Fitting a minibinder to a DUF985 protein from Plectus sambesii

The surface covered by this binder was largely made of loops, including the target's N-terminal tail and an exposed stretch carrying a proline and a glutamate, with neighboring strands and a short helix completing the site. The target was a DUF985 domain-containing protein from Plectus sambesii, and the sequence used may represent just one domain.

Target sequence: MATYLPKNAEALELYKKLQLAAHPECTGWFVEVYRSSLPVLRSEETRTALSSIHFLHDGARPGHWRELKSDELFVWQQGSSLQISIISPDGHLKELVIGNILTDSRAHEYQVAMPANHVFASRVLDSSSYTLTACVVAPAWTMDDFKSCDEAEMLARFPQHAEVIKSYF

The starting design was a 79-residue minibinder that met this surface mainly through its first and third helices.

Starting sequence: MSYSEERIERMLEIFEDLLEEYRADDGPSDDPELSELAKKAQELADKIKKAGLKNVNSEDLQKFRRYMFQFLMKLHQLQ

Folding the sequences together gives this model.
């Protein structure tokens, strides 16, 4: 019996139907949908072309700051709109909201890309709800490419963005 | 790479939940790769707990993260 479960009823139904599990590195729940066998090069390293997951974002807890050595694309599927904050390696902050652009005036896109080596965090805009996204990672996701960034590290790297950074901790 | 005590504790809790699923009566009890991953992840979890959350060896944490993720992925694949 899992300790960390969605509290929202629709989110719990998705958790069960999609057979999700708690994400070990982030808030929320996931399952891998696809992992390519097609080889590609990243610099001089052989990797596989892409992987994808269902990712159920928790309305009660923000997605903490993290960094990945691959590109990651979030594609909104269901639920509340999702706010994403992205900081480039040279310190430029970009913020946007993905969601159903026909029903939520705060959302202007259905998709967002977090380029390789950018740090990013996310928040479900309706804290009692959830967001379901497809997340595609290219080259395919590995634990060695992933880094969770704590508050001290983020503030040291990007002190000019302290308030945005703290809002996700 | 450093992780907060809270994040390490959460990883350990997630691993315990996965072990409960693995050991359940209707779980995938006999897959030898899954059994080996469970053993390796448990050994590192025990070492991390004995060291204390403030004193976790970074190499041990990275190995735990890899084994736990592989265990999770394999467990999920078999269900």
């Amino acid at each position: 019996m899992a300790t960390y479960l969605p509290k929202n009823a629709e989110a719990l139904e998705l958790y069960k139907k999609l057979q999700l599990a708690a994400h070990p590195e982030c808030t929320g729940w996931f399952v891998e949908v696809y992992r390519s066998s097609l080889p590609v090069l990243r610099s001089e390293e052989t990797r596989t072309a892409l992987s994808s997951i269902h990712f159920l974002h928790d309305g009660a807890r923000p997605g903490h700051w993290r960094e990945l050595k691959s590109d990651e694309l979030f594609v909104w599927q269901q639920g509340s709109s999702l706010q994403i904050s992205i900081i480039s390696p040279d310190g430029h902050l970009k913020e946007l909201v993905i969601g159903n652009i026909l029903t939520d005036s705060r959302a202007h896109e259905y998709q967002v890309a977090m380029p390789a080596n950018h740090v990013f965090a996310s928040r479900v805009l309706d804290s009692s709800s959830y967001t379901l996204t497809a997340c595609v990672v290219a080259p395919a996701w590995t634990m060695d490419d992933f880094k969770s960034c704590d508050e001290a590290e983020m503030l040291a790297r990007f002190p000019q963005h302290a308030e945005v950074i703290k809002s996700y901790f | 790479m450093s992780y907060s005590e809270e994040r390490i504790e959460r990883m350990l809790e997630i691993f315990e939940d996965l072990l409960e699923e693995y050991r359940a009566d209707d779980g995938p009890s006999d897959d030898p790769e899954l059994s080996e991953l469970a053993k390796k992840a448990q050994e590192l979890a025990d070492k991390i707990k004995k060291a204390g959350l403030k004193n976790v060896n970074s190499e041990d944490l990275q190995k735990f993260r890899r084994y736990m993720f592989q265990f999770l992925m394999k467990l999920h694949q078999l269900q």

However believable they look, all the structures and binding effects here were computed, and none was measured. A script chose the substitutions, and each candidate was built from the current lead and compared with it.

The first candidate combined R10H, M68L, F69Y and Q79R, and was predicted to bind more tightly. The binder's Arg10 had sat near the target's Arg61, an unfavorable pairing of positive charges. Histidine instead nestled against target Tyr4 and Pro24 and hydrogen-bonded to the His23 backbone. Binder Arg79 gained a hydrogen bond to the backbone of target Gln19, while positions 68 and 69 kept their partners. Relieving the repulsion may have helped, though no substitution was isolated. All four entered the current lead.

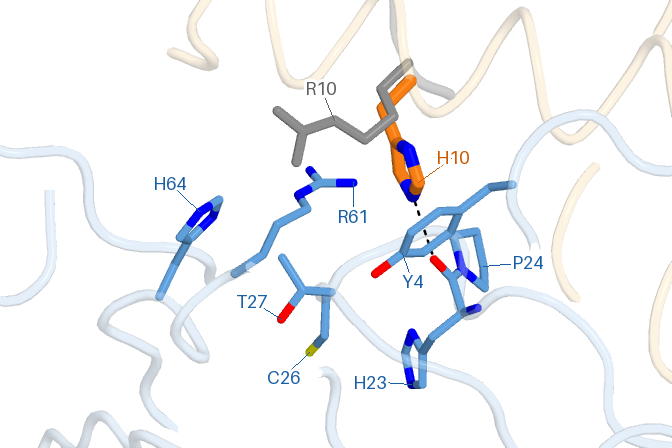
R10H beside target Tyr4, His23, Pro24 and Arg61, with the old side chain gray, the new one orange and target residues blue. In every panel, a dashed line is a polar contact in that particular model; the description keeps to bonds found in a majority of the models.

M1Q left predicted binding about the same. Glutamine at the binder's tip rested against target Lys147, where methionine had found no lasting partner, but binder Tyr3 and Arg65 lost their packing with target Glu25. The lead was kept.

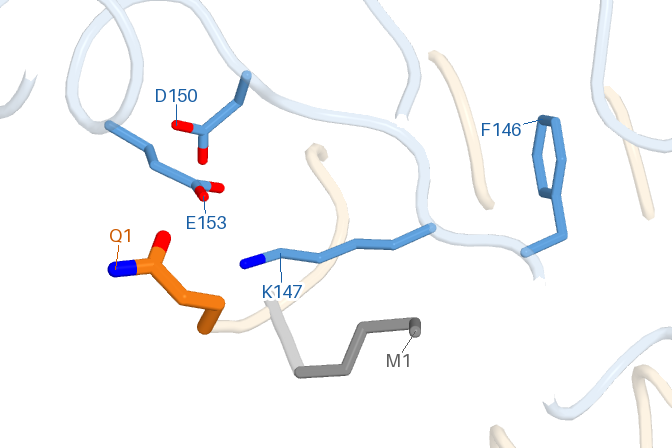
M1Q near target Phe146, Lys147 and Asp150.

With Y3E, R7K, E20S and R66I, the design was expected to be a weaker binder. Position 3 left target Glu25 for Asp150 and Phe169, putting one acid beside another, and position 7 swapped target Glu25 and His64 for Ser148. Binder Ser20 lost the hydrogen bond to the backbone of target Met1, and Ile66 gave up a salt bridge with target Asp144 to lie against Met143. Any of these could have contributed.

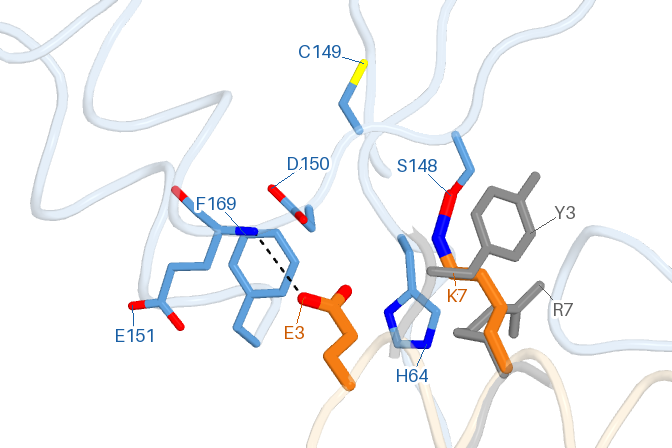
Y3E and R7K near target His64, Ser148, Asp150 and Phe169, with the old binder laid onto the new pose.

M1W, I14Q, E20F and L72K together were inferior by the score. The pose shifted, with the new tryptophan lying across target Glu67, Lys69 and Asp145 through Lys147, while binder Tyr3 let go of target Glu25. Gln14 and Lys72 bonded to the target backbone, but put polar groups where nonpolar ones had covered Pro24, and Phe20 found no partner. The added contacts apparently did not repay the losses.

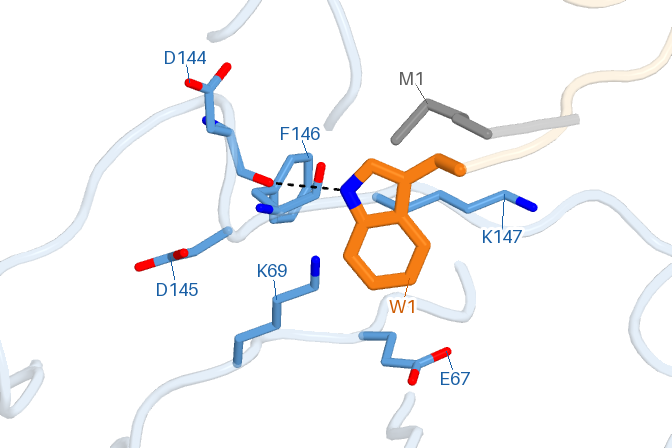
M1W near target Glu67, Lys69, Phe146 and Lys147, with the old binder laid onto the new pose.

The candidate carrying M1Y, R65N, L68R and L72F was predicted to bind far more weakly. It could not be placed reliably on the target, so its contacts were unknown. In the lead, binder Arg65 had formed a salt bridge with target Glu25, and Leu68 and Leu72 had covered target Pro24. Shortening the first and adding charge or bulk to the others could each have been disruptive.

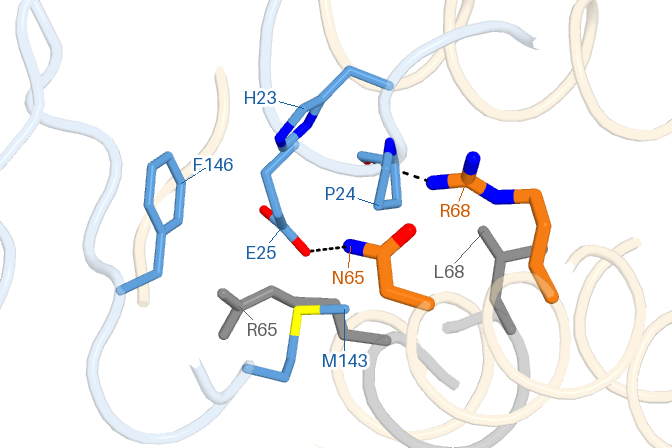
R65N and L68R with target Pro24, Glu25, Met143 and Phe146.

On its own, R65I was expected to make a weaker binder. Isoleucine still touched target Met143, but could supply neither the salt bridge to Glu25 nor the hydrogen bond to the Phe146 backbone. This suggested that arginine's charged tip mattered as well as its greasy stem.

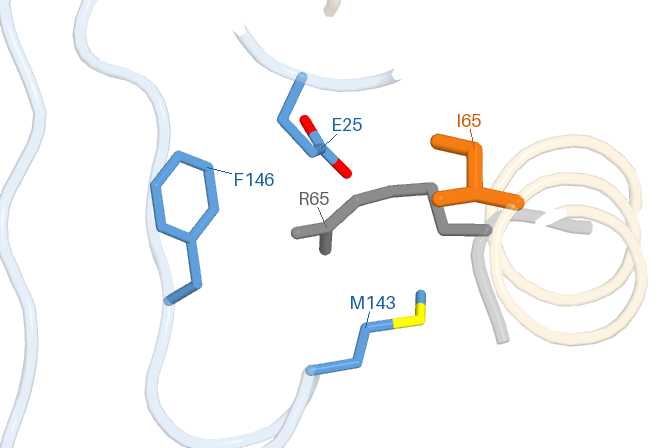
R65I among target Glu25, Met143 and Phe146.

I14W was predicted to bind more weakly. Tryptophan added target His23 to the Ala22 and Pro24 contacts that isoleucine had made, but binder His10 lost its hold on all of Tyr4, His23 and Pro24. The large ring probably crowded its neighbor one helical turn away.

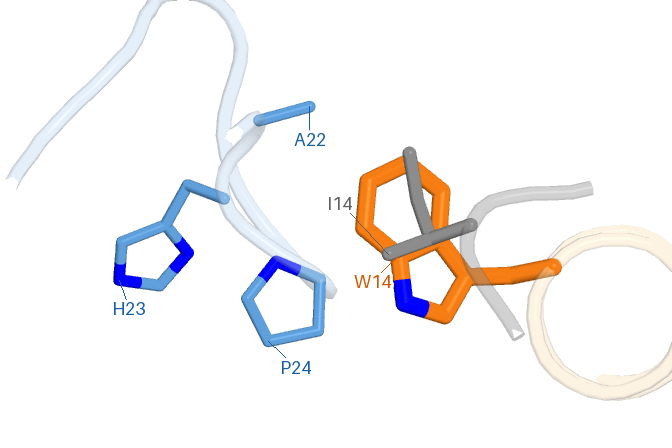
I14W against target Ala22, His23 and Pro24.

H10W came out superior by the score. Tryptophan kept histidine's contacts with target Tyr4, His23 and Pro24, added a hydrogen bond to the Pro24 backbone, and reached Arg61. A broad, uncharged ring plausibly suited that arginine while still offering a hydrogen-bond donor to the loop. This became the current lead.

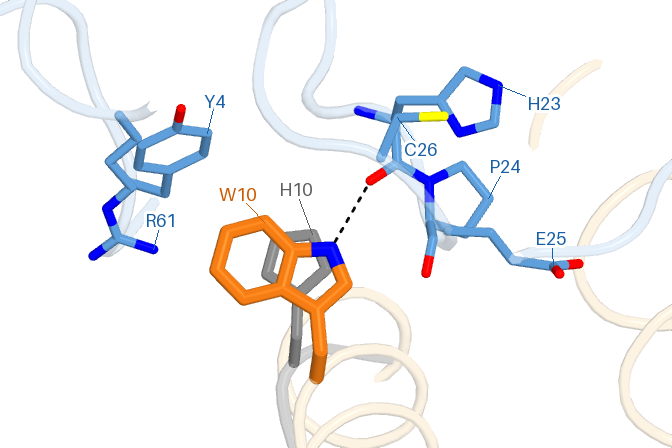
H10W with target Tyr4, His23, Pro24 and Arg61.

M73F made no appreciable difference to predicted binding. Phenylalanine preserved methionine's contacts with target Phe30 and Glu32 and also reached Trp141, while binder Tyr3 slipped away from target Ser148. Either side chain seemed acceptable, and the lead stayed unchanged.

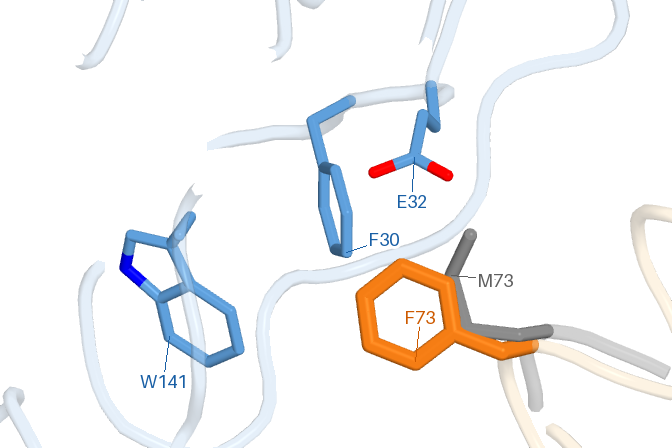
M73F beside target Phe30, Glu32 and Trp141.

A candidate with M1S, I14V, Y69W and M73F was expected to be a stronger binder. In the lead, binder Tyr69 had touched target Trp141 and Met143. Tryptophan extended that coverage to His23, Pro24 and Phe30 and hydrogen-bonded to Glu25. Binder Val14 fitted against target Ala22 and Pro24, Phe73 met Glu32 and Trp141, and Ser1 only grazed Lys147. The larger ring at 69 was a tempting explanation, but was not tested alone. All four were carried forward.

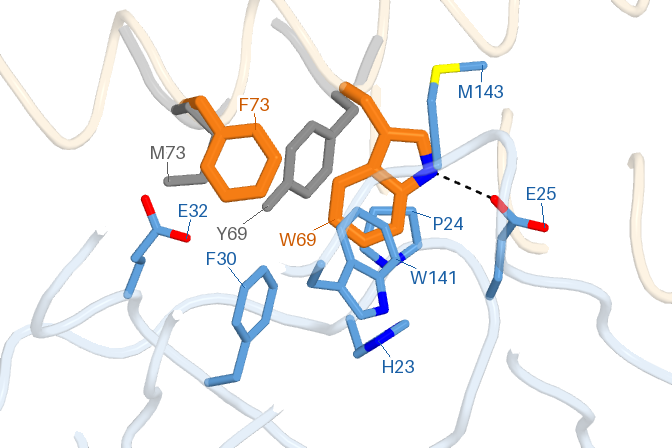
Y69W and M73F with target Pro24, Glu25, Phe30, Glu32, Trp141 and Met143.

R65Y was predicted to bind much more weakly. Tyrosine still lay against target Glu25 and Met143, yet the salt bridge and the hydrogen bonds to the Met143 and Phe146 backbones disappeared. Binder Tyr3 also lost target Glu25. As with isoleucine, packing seemed a poor substitute for arginine's polar network.

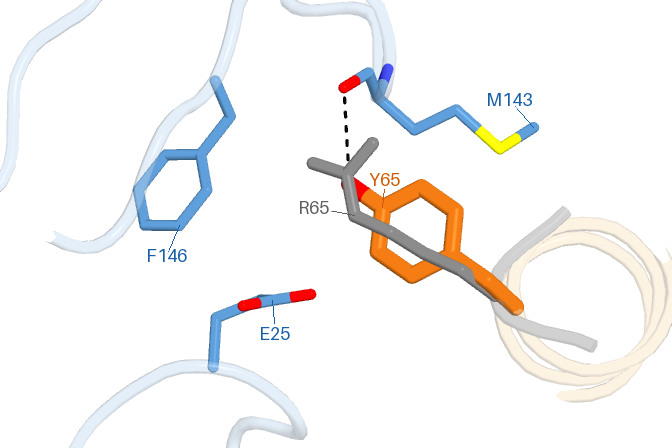
R65Y among target Glu25, Met143 and Phe146.

E5P, W10H, A38G and W69Y together scored about level with the lead, which was retained. Binder positions 5 and 38 lay away from the target. His10 kept target Pro24 and the His23 backbone bond but lost Tyr4, Cys26 and Arg61, while Tyr69 reproduced most of tryptophan's contacts, including the hydrogen bond to Glu25. Neither tryptophan appeared indispensable in this setting.

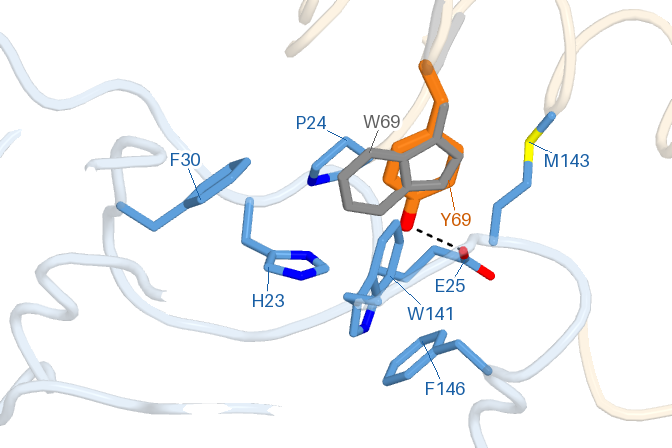
W69Y with target His23, Pro24, Glu25, Phe30, Trp141 and Met143.

Combining S4I, W10L, R65Y and H76M gave a design expected to be a far weaker binder. Leucine, unable to donate a side-chain hydrogen bond, retained only target Tyr4, and binder Tyr65 scarcely reached target Glu25. Ile4 lost target Asp150, though Met76 settled against target Phe30 and Val31. Since R65Y had been so costly alone, the others' share was unclear.

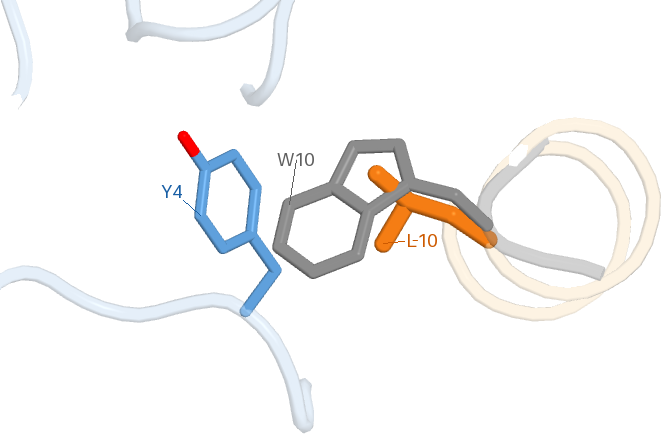
W10L beside target Tyr4, with the old binder laid onto the new pose.

S4T, R7V, R65N and L72M produced a candidate that was far inferior by the score, with no trustworthy binding arrangement. Valine could not have repeated binder Arg7's hydrogen bond to target Ser148, nor asparagine Arg65's salt bridge. The substitutions at 4 and 72 were chemically milder, but their effects could not be separated out.

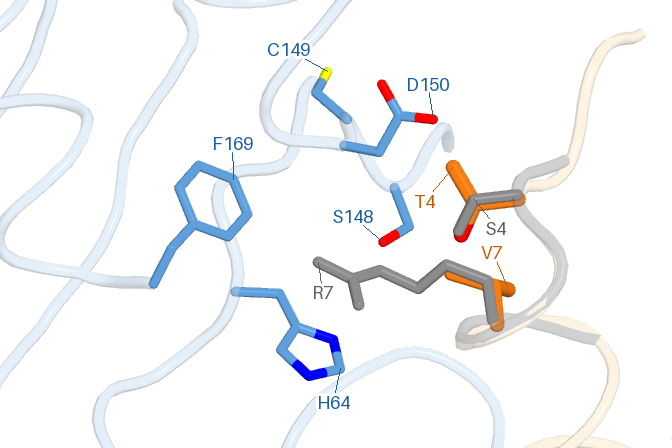
R7V and S4T near target His64, Ser148 and Asp150, with the variant laid onto the earlier design's pose.

The set L18I, E20M, F73Y and R79S was predicted to bind more weakly. Binder Tyr73 gained a hydrogen bond to target Arg35, and position 18 remained peripheral. However, Met20 and Ser79 gave up the bonds to the backbones of target Met1 and Gln19, and binder Arg65 lost its bond to target Phe146. Those losses may have outweighed the gain.

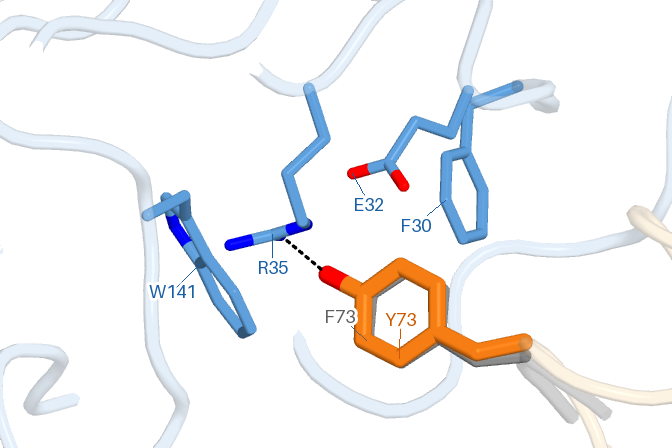
F73Y beside target Phe30, Glu32, Arg35 and Trp141.

With W10D, D17V, W69L and L72V, the expectation was a much weaker binder, and the prediction settled on no reliable pose. These substitutions shrank three side chains that had surrounded target Pro24 and removed the carboxylate that had bonded to target Thr3. Losing so much at once plausibly undid the fit.

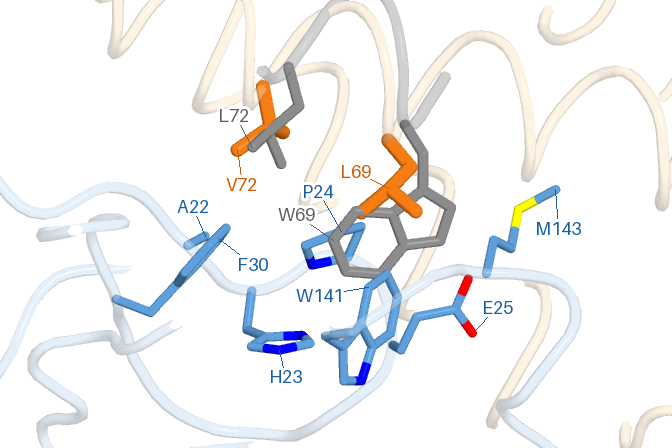
W69L and L72V with target Pro24, Phe30, Trp141 and Met143.

E9Q, M11F, K40L and K47A proved inferior by the score. Of these binder positions, only 11 touched the target, where phenylalanine added Pro24 to methionine's contact with Glu25. Meanwhile binder Tyr3 lost target Glu25, and Trp10 lost its bond to the target Cys26 backbone. Crowding was possible, although the contacts could not reveal what the other substitutions did.

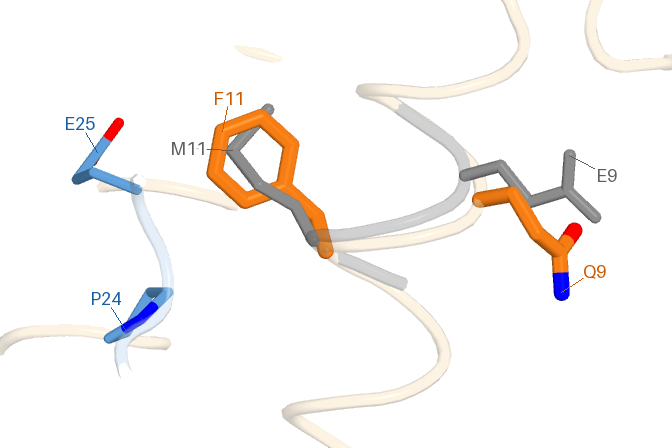
M11F and E9Q, shown with target Pro24 and Glu25.

R7Q, W10H, K47A and H76W were predicted to bind about as tightly as the lead, and were not adopted. Binder Gln7 kept the hydrogen bond to target Ser148 while losing His64, and His10 kept both bonds to the target's His23 and Cys26 backbones. Trp76 spread over target Phe30, Val31 and Glu32, perhaps offsetting the smaller side chains, while Ala47 stayed clear of the interface.

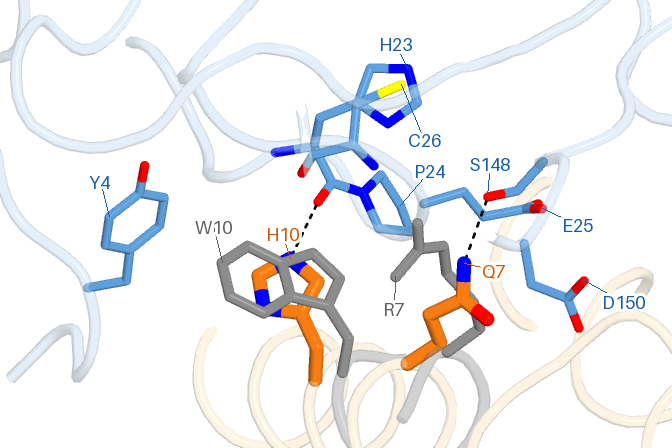
W10H and R7Q with target Tyr4, His23, Pro24, Cys26 and Ser148.

The best design overall was therefore the tenth candidate, which differed from the start by M1S, R10W, I14V, M68L, F69W, M73F and Q79R. It was predicted to bind far more tightly than the starting design, with a confidently modelled interface.

Final sequence: SSYSEERIEWMLEVFEDLLEEYRADDGPSDDPELSELAKKAQELADKIKKAGLKNVNSEDLQKFRRYLWQFLFKLHQLR

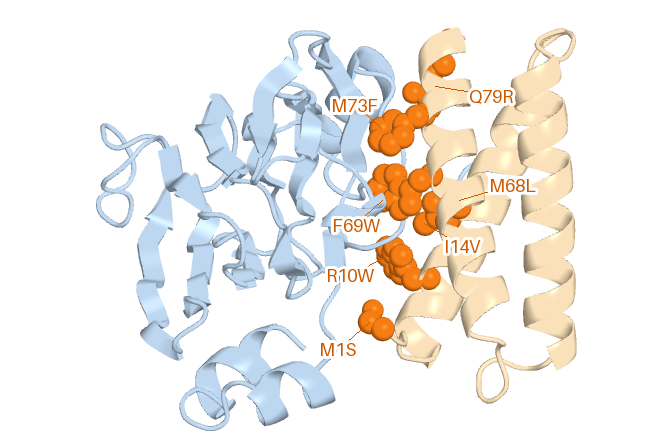
The whole final complex, with the target pale blue, the binder pale orange and side chains that differ from the start shown as orange spheres.

The predictions favored a binder that enclosed the target's Pro24 and satisfied the neighboring Glu25. The clearest preference was for arginine at binder position 65, pairing with Glu25 and bonding to the target backbone at Met143 and Phe146. Rings able to hydrogen-bond suited two other central positions: tryptophan or histidine at 10, facing the His23 to Cys26 loop, and tryptophan or tyrosine at 69, spanning that loop and the target's Trp141 and Met143. The best designs filled in around them with modest nonpolar side chains, valine or isoleucine at 14 and leucine at 68 and 72, with methionine or phenylalanine at 73.

At the rim, the favored designs kept binder Tyr3 on target Glu25, Arg66 on Asp144, Asp17 and Glu20 on the N-terminal tail, and Arg79 on Gln19, though none of these was tested alone. The predictions argued against replacing Arg65, against bulk at 14 and, less certainly, against bulk at 11 or a positive charge facing target Arg61. An extra contact counted for little when it came at the expense of those already holding the central loop.